The nanobody covers a surface of exposed strands and neighbouring loops on its target, an apolipoprotein D and lipocalin family protein from Cyclobacteriaceae. The patch mixes acidic side chains with hydrophobic ones.

Target sequence: MKKILFVVLLALPILTACKEDEKPDEEAFIFGQWNLQCEGNCIQIYKFEGGKLYEDNMRSFREAPIIVYKTTPMDSRYWALGQELEDSFPKDYLMPRGLQFIACSNCVEEGGYYLAFEREAEIIWWQVGRIPELWPEEIRPFMEKMIETMRQFPPQQ

Starting nanobody: QVQLQESGGGLVQAGSSLRLACAATGSTSSIFQMGWYRQAPGKQRGMVAIIDSDGSTYYADSVKGRFTISRDNAKNTVYLQMNSLKPEDTATYYCHALRLDEDAPPGVYKRYWGQGTQVTVSS

Backbone model:
């Protein structure tokens, strides 16, 4: 008998209460850096997803931002730092712009910083150069916080 | 704009092999990466293998040496050859594609997922 047809009009997969304008079910915040002047793989990129922080699992840097991640999260003592960093992301400045390369005059030769949001249907990304004097003031507090946060993480091995 | 159709899943015994296929249709000429992700109950979806448009391949450590991704450009199809299967390989396997969208801002990649195919490896 009981078909709850009108409750399912929003096409959500679960027959639970649905919220309009929900954030994507899974959104990952990606941050870190790559450096082309160290020996071997010089990538330090992290994914914050589902309240947990994950290290990259890269063997070498690629021109395109194609990052693979370990499936085991980092120690839980670092997870809150990922949330705090995501909360400080300058969305109002970066999201509406179409500029994926910011102050990036030397990124091709020396590397830079990588930022992204990975969602179910899209990946939105930015690369930022390593010369702080060239950063837009709107992102400077975030960039400084990100660098300091990453210094607290253990070395990738 | 892109549709991904998986096939080849099933129930097999440990040590067996299985081959997954994923056919892409639609706006396929701007796809620059295809691959496979998997998700076991209670776990996050994780990368298994990816292949770029230049033919470069990447594997999760847990499958390296056992799984091989390949592509048939004429059919817009990628394959995952899974050898020496283990119970921990049990998961739903999802085809995944990244596409450039001419109408999107330059820093945006479109993502597409298949509906998933179940692989169950019994001991």
């Amino acid at each position: 008998m009981k078909k709850i047809l009108f409750v399912v009009l929003l096409a959500l997969p679960i027959l639970t209460a649905c919220k309009e304008d929900e954030k994507p079910d899974e959104e990952a915040f990606i941050f870190g850096q790559w450096n082309l002047q160290c020996e071997g793989n010089c990538i330090q990129i992290y994914k914050f997803e589902g309240g947990k922080l994950y290290e990259d699992n890269m063997r070498s840097f690629r021109e395109a931002p194609i990052i693979v991640y370990k499936t085991t999260p980092m120690d839980s003592r670092y997870w809150a730092l990922g949330q705090e960093l995501e909360d400080s992301f300058p969305k109002d400045y970066l999201m509406p712009r179409g500029l994926q390369f910011i102050a990036c005059s030397n990124c091709v030769e020396e590397g830079g910083y990588y930022l992204a949001f990975e969602r179910e249907a899209e990946i939105i990304w930015w690369q930022v150069g390593r010369i702080p004097e060239l950063w837009p003031e709107e992102i400077r507090p975030f960039m400084e916080k990100m660098i300091e946060t990453m210094r607290q993480f253990p070395p990738q091995q | 704009q892109v549709q991904l159709q998986e096939s080849g899943g099933g129930l097999v015994q440990a040590g067996s092999s299985l081959r997954l296929a994923c056919a892409a249709t639609g706006s396929t000429s701007s796809i620059f990466q295809m691959g496979w992700y998997r998700q076991a109950p209670g776990k996050q979806r994780g990368m298994v293998a990816i292949i770029d448009s230049d033919g470069s391949t990447y594997y999760a450590d847990s499958v390296k040496g056992r799984f091989t991704i390949s592509r048939d450009n004429a059919k817009n199809t990628v394959y995952l050859q899974m050898n020496s299967l283990k119970p921990e390989d049990t998961a739903t396997y999802y085809c995944h594609a990244l596409r450039l969208d001419e109408d999107a801002p330059p820093g945006v990649y479109k993502r597409y997922w298949g509906q998933g195919t179940q692989v169950t490896v019994s001991s």

All structures and outcomes here are computed from models of the interface, with nothing measured. Numbering runs sequentially along each chain, without an antibody scheme. Each mutant carries swaps in the nanobody and is compared with the template, the best design so far.

Q: What does p.Gly107Asn + p.Lys110Pro do to the starting design?

A: Predicted binding is much weaker, and no reliable pose emerges. In the template's CDR3, Gly107 pairs its backbone with target Trp125, and Lys110 forms a salt bridge with target Glu122. Proline removes that charge and may distort the strand, though either swap could be responsible.

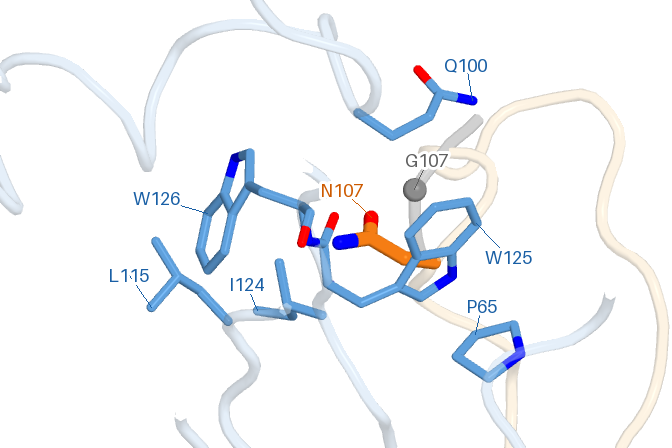
The p.Gly107Asn swap is laid onto the template's pose near target Gln100 and Trp125, with the old side chain gray, the new orange and target residues blue. These views use one predicted model apiece and draw its polar contacts as dashes; the text counts only contacts that most of the models share.

Q: What about p.Ile50Met + p.Tyr58Arg, in CDR2?

A: Predicted affinity decreases sharply. Ile50 rests on target Ile66, and Tyr58 on target Arg62. The mutant cannot be placed with confidence, so lost packing is only a possible cause.

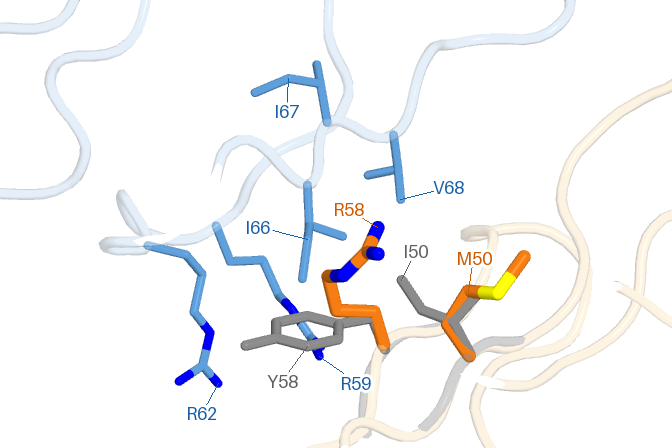
The p.Ile50Met + p.Tyr58Arg swaps are laid onto the template's pose beside target Arg62, Ile66 and Val68.

Q: How does p.Phe32Tyr + p.Gly107Asn fare?

A: Predicted binding is stronger, and this becomes the template. In CDR1, Tyr32 meets target Pro65, where phenylalanine had no lasting contact. Asn107 keeps the backbone pairing, adds hydrogen bonding to target Trp125, and nestles against that residue and target Gly98, Leu99 and Gln100. Both swaps may contribute, and the earlier setback now points toward Pro110.

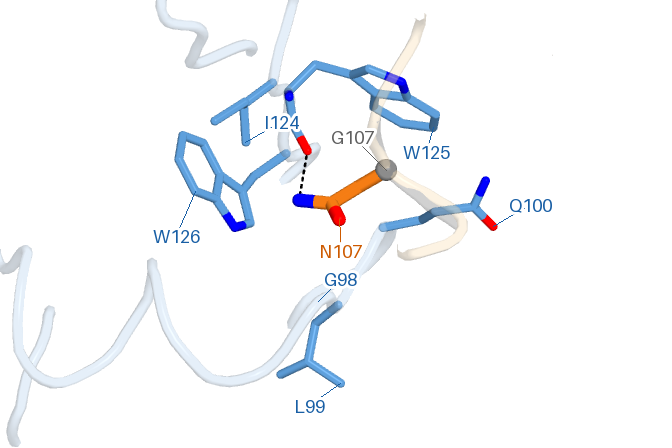
The p.Gly107Asn swap appears with target Gly98, Leu99, Gln100 and Trp125.

Q: What follows from p.Asn107Gly + p.Arg111Met?

A: A large decrease in predicted affinity, with no dependable pose. Asparagine's added contacts are given up. The template's Arg111 lies along target Glu120 to Ile123, pairs with the Ala121 backbone and hydrogen-bonds to the Arg119 backbone. Methionine lacks its polar tip, which probably matters, since the starting design tolerates Gly107.

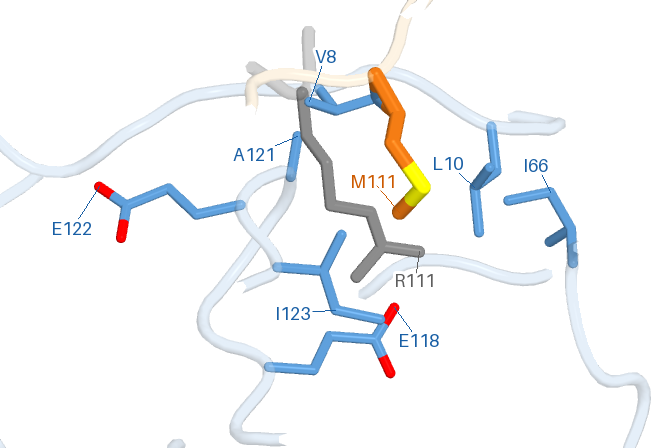
The p.Arg111Met swap is shown with target Glu118, Ala121, Glu122 and Ile123.

Q: And p.Val108Glu + p.Arg111Lys?

A: Predicted binding is far weaker. Lys111 retains arginine's contacts and adds a salt bridge to target Glu118, although framework Trp113 stops packing on target Glu120. Glu108 sits against target Glu122 and Ile124, as valine does, but brings negative charges together, a plausible penalty.

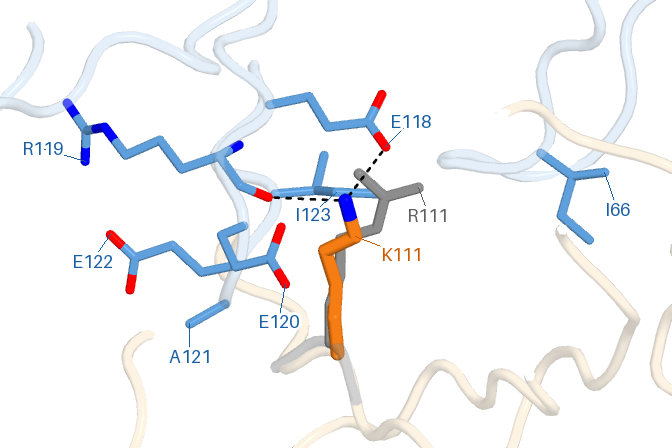
The p.Arg111Lys swap is drawn beside target Glu118 through Ile123.

Q: Where does p.Gln33Ile + p.Asn107Trp lead?

A: To much weaker predicted binding. Ile33 settles onto target Pro65 and Ile66, which glutamine only grazes. Trp107, however, touches only target Gln100 and loses all hydrogen bonding to target Trp125. The bulky ring seems to pull this end of CDR3 off the target strand.

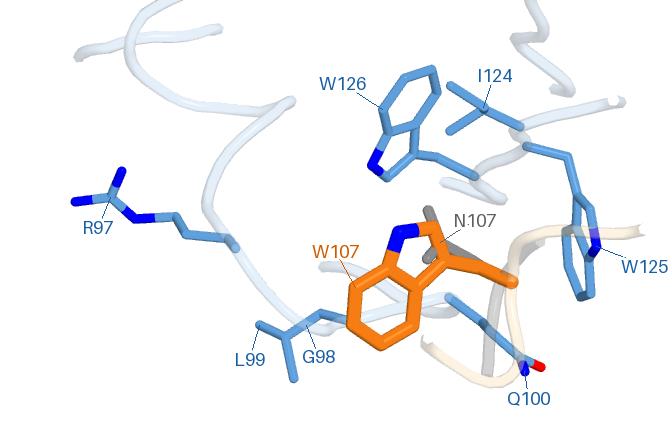
The p.Asn107Trp swap appears near target Leu99, Gln100 and Trp125.

Q: What happens with p.Asn107Leu + p.Arg111Glu?

A: Predicted affinity falls steeply, and the pose is uncertain. Leucine resembles asparagine in size, but its side chain cannot hydrogen-bond to target Trp125. Glutamate replaces arginine's positive charge beside target Glu120 and Glu122. Either change could disrupt the fit.

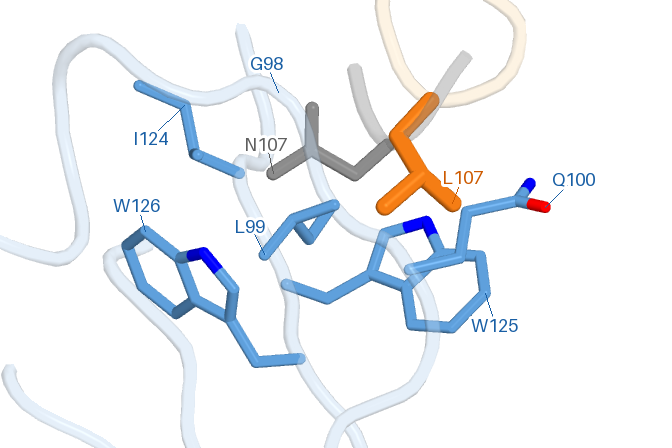
The p.Asn107Leu swap is laid onto the template's pose by target Leu99, Gln100 and Trp125.

Q: What comes of p.Tyr109Trp + p.Arg111Val?

A: The mutant is predicted to bind much more weakly. Trp109 preserves tyrosine's contacts with target Ile123 and Trp125 and adds Pro65. Val111 keeps the packing and backbone pairing but cannot reach the target's Arg119 backbone, the clearest visible loss.

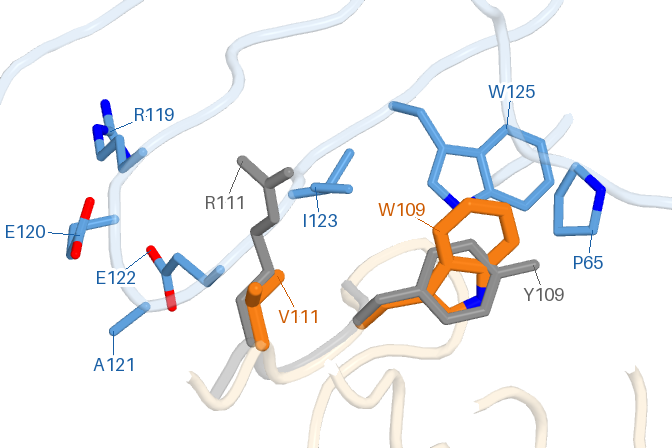
The p.Tyr109Trp + p.Arg111Val swaps are shown with target Pro65, Arg119, Ile123 and Trp125.

Q: How about p.Tyr109Leu + p.Arg111His?

A: Predicted affinity decreases greatly. Leu109 keeps the backbone pairing but trades packing on target Ile123 and Trp125 for Pro65. His111 does reach the target's Arg119 backbone, yet both it and the nanobody's Trp113 let go of target Glu120. Keeping the Arg119 bond is apparently not enough.

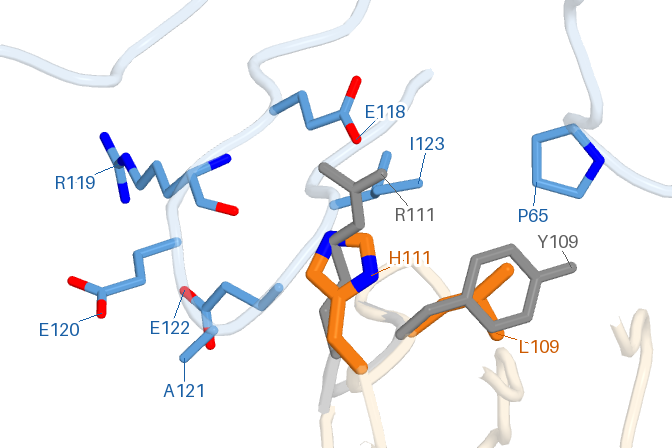
The p.Tyr109Leu + p.Arg111His swaps are drawn with target Pro65 and Glu118 through Ile123.

Q: What is the effect of p.Gln33Val + p.Ser56Ile?

A: Predicted affinity increases, and both swaps enter the template. Val33 sits on target Ile66, where glutamine made only glancing contact. Ile56 leans on target Arg62, which serine did not steadily engage. The nanobody's Tyr32 also gains Ile66 packing and a hydrogen bond to target Glu63. Branched hydrophobic side chains appear to suit this loop, though their shares cannot be separated.

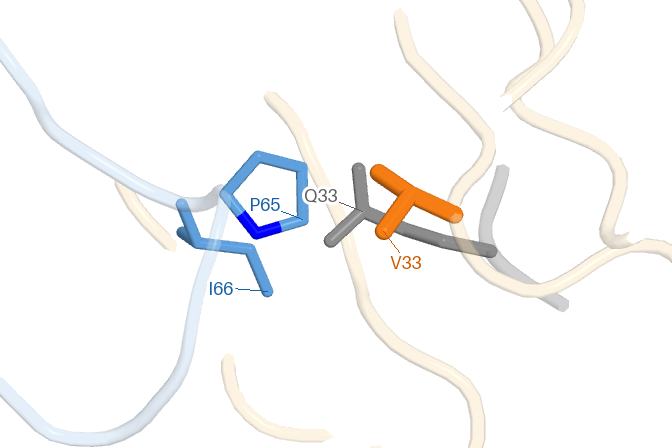
The p.Gln33Val swap is shown against target Pro65 and Ile66.

Q: What does p.Tyr58Arg + p.Pro106Arg bring?

A: Far weaker predicted binding. Tyr58 now covers target Met58, Ile66 and Val68. Arginine keeps only Val68 of these, while gaining Ala64 packing, a Glu63 salt bridge and a hydrogen bond to the Asn57 backbone. Arg106 retains proline's backbone bond to target Gln100 but loses the packing. The new polar contacts seem a poor exchange.

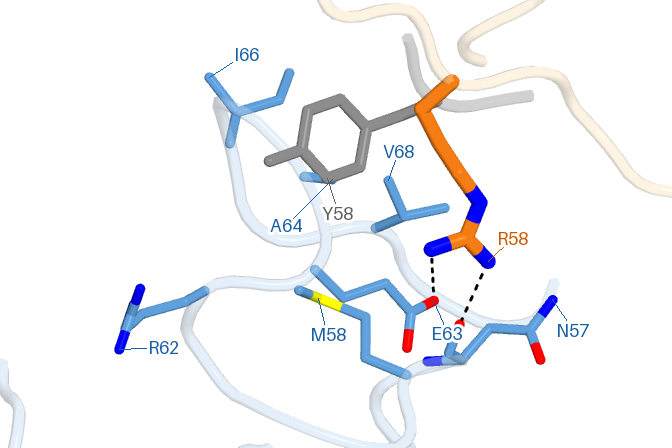
The p.Tyr58Arg swap appears among target Asn57, Met58, Glu63, Ile66 and Val68.

Q: And p.Tyr58Glu + p.Pro105Ser?

A: Predicted binding is weaker. Glu58 forms a salt bridge with target Arg59 but abandons tyrosine's hydrophobic patch, and Ser105 loses proline's faint touch on target Gly98. With either charge at position 58, the nanobody's Tyr32 also leaves target Glu63. The common thread suggests that the ring's packing matters more than a salt bridge.

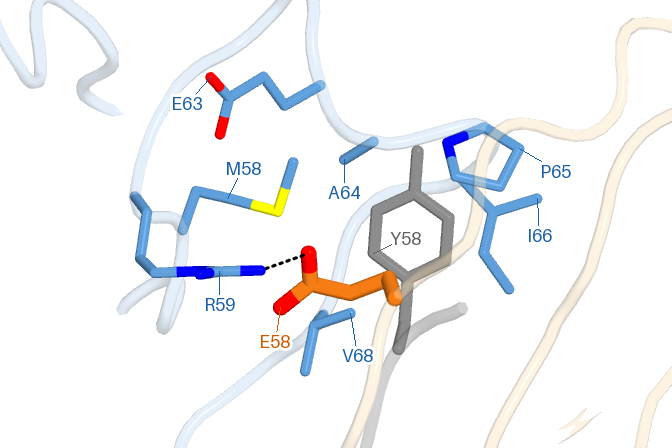
The p.Tyr58Glu swap is drawn with target Met58, Arg59, Ile66 and Val68.

Q: How does p.Ile56Thr + p.Arg111Tyr compare?

A: Predicted affinity decreases markedly. Thr56 shifts from target Arg62 to Pro65, and the nanobody's Tyr32 loses target Glu63 and Pro65. Tyr111 still lies along the strand, but hydrogen-bonds to target Glu118 instead of the Arg119 backbone. Both regions change, so neither swap can be singled out.

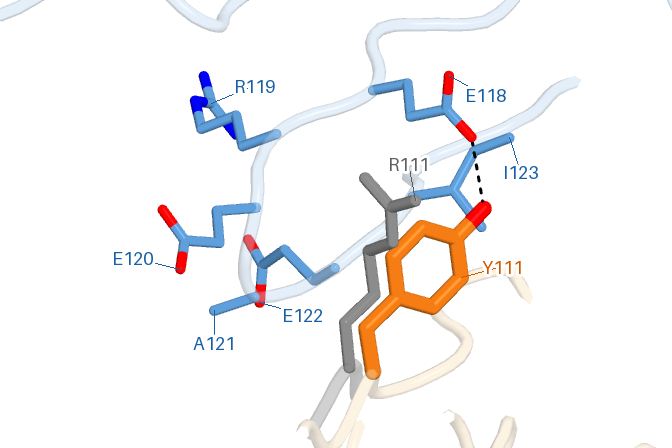
The p.Arg111Tyr swap is shown alongside target Glu118 through Ile123.

Q: What do we get from p.Tyr32His + p.Tyr59Ile?

A: Predicted affinity is essentially unchanged, and the template stays. His32 keeps the hydrogen bond to target Glu63 but sheds the packing on Glu63, Pro65 and Ile66. Ile59 loses a marginal contact with target Val68. Neither tyrosine's packing looks essential.

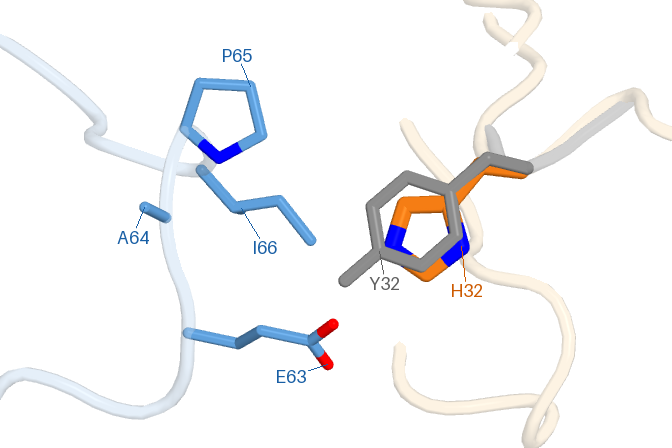
The p.Tyr32His swap appears beside target Glu63, Pro65 and Ile66.

Q: What about p.Ile56Glu + p.Arg111Lys?

A: Predicted binding weakens. Glu56 rests on target Arg62, like isoleucine, without forming a salt bridge. Lys111 again keeps arginine's contacts and adds target Glu118. The contacts do not explain this decline.

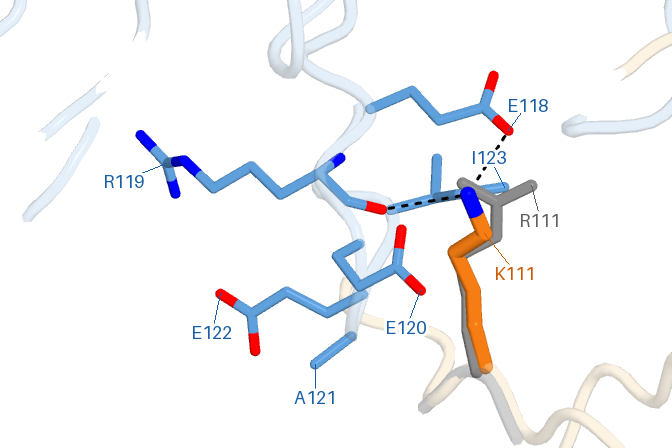
The p.Arg111Lys swap is drawn with target Glu118, Arg119 and Ala121.

Q: What happens with p.Tyr32Arg + p.Tyr109Phe?

A: Predicted binding is stronger, making this the new template. Arg32 has no steady partner, giving up tyrosine's contacts with target Glu63, Pro65 and Ile66. Phe109 keeps the packing on target Pro65 and Trp125 and the backbone pairing with Ile123, while the nanobody's Leu98 gains target Pro65. Dropping the hydroxyl may suit this hydrophobic spot, but the contacts leave the gain largely unexplained.

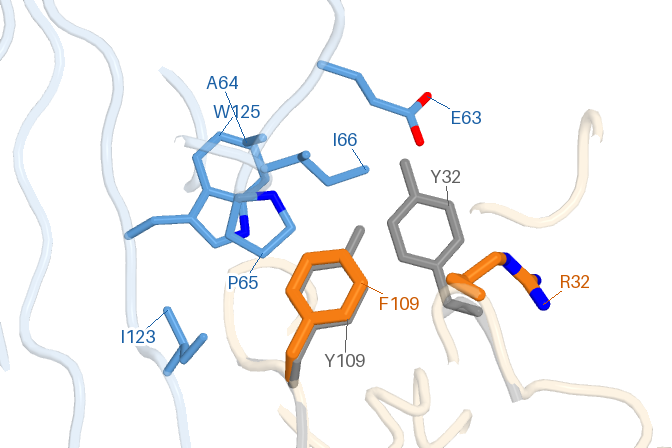
The p.Tyr32Arg + p.Tyr109Phe swaps are shown with target Glu63, Pro65, Ile123 and Trp125.

Q: How does p.Asn107Gly + p.Arg111Lys turn out?

A: Predicted affinity decreases substantially. Gly107 keeps only its backbone pairing with target Trp125, losing asparagine's extra hydrogen bond and packing. Lys111 adds the target Glu118 salt bridge to arginine's contacts, but framework Gln44 and Arg45 release target Tyr54 and Glu120. That new bridge never accompanies a predicted gain.

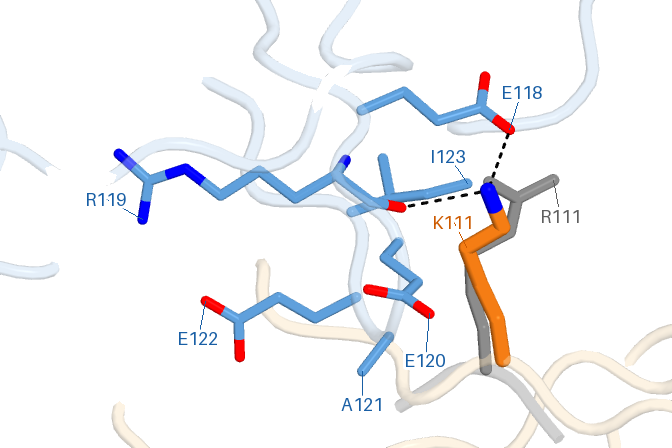
The p.Arg111Lys swap appears next to target Glu118, Glu120 and Glu122.

The best design overall carries p.Phe32Arg + p.Gln33Val + p.Ser56Ile + p.Gly107Asn + p.Tyr109Phe. Its interface is confidently modelled, and its predicted binding is far stronger than the starting design's.

Final nanobody: QVQLQESGGGLVQAGSSLRLACAATGSTSSIRVMGWYRQAPGKQRGMVAIIDSDGITYYADSVKGRFTISRDNAKNTVYLQMNSLKPEDTATYYCHALRLDEDAPPNVFKRYWGQGTQVTVSS

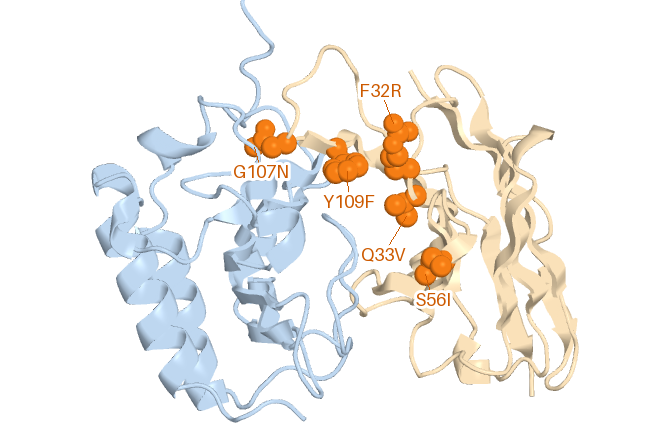
The whole final complex shows the target in pale blue, the nanobody in pale orange and side chains that differ from the start as orange spheres.

What does this target want from a binder? The predictions favor a CDR3 that pairs its backbone with target Ala121, Ile123 and Trp125 through positions 111, 109 and 107. They favor asparagine at 107 for hydrogen bonding and snug packing, uncharged valine at 108, phenylalanine at 109, and lysine at 110 opposite target Glu122. Arg111 looks especially worth keeping: every mutant replacing it has weaker predicted binding, even with lysine, although each also carries another swap.

On the target loop from Arg62 to Val68, the predictions favor hydrophobic cover from the nanobody's Val33, Ile56 and Tyr58, while position 32 tolerates quite different side chains. They argue against proline at 110, a large ring at 107, acids facing the target's glutamates, and trading the ring at 58 for a salt bridge.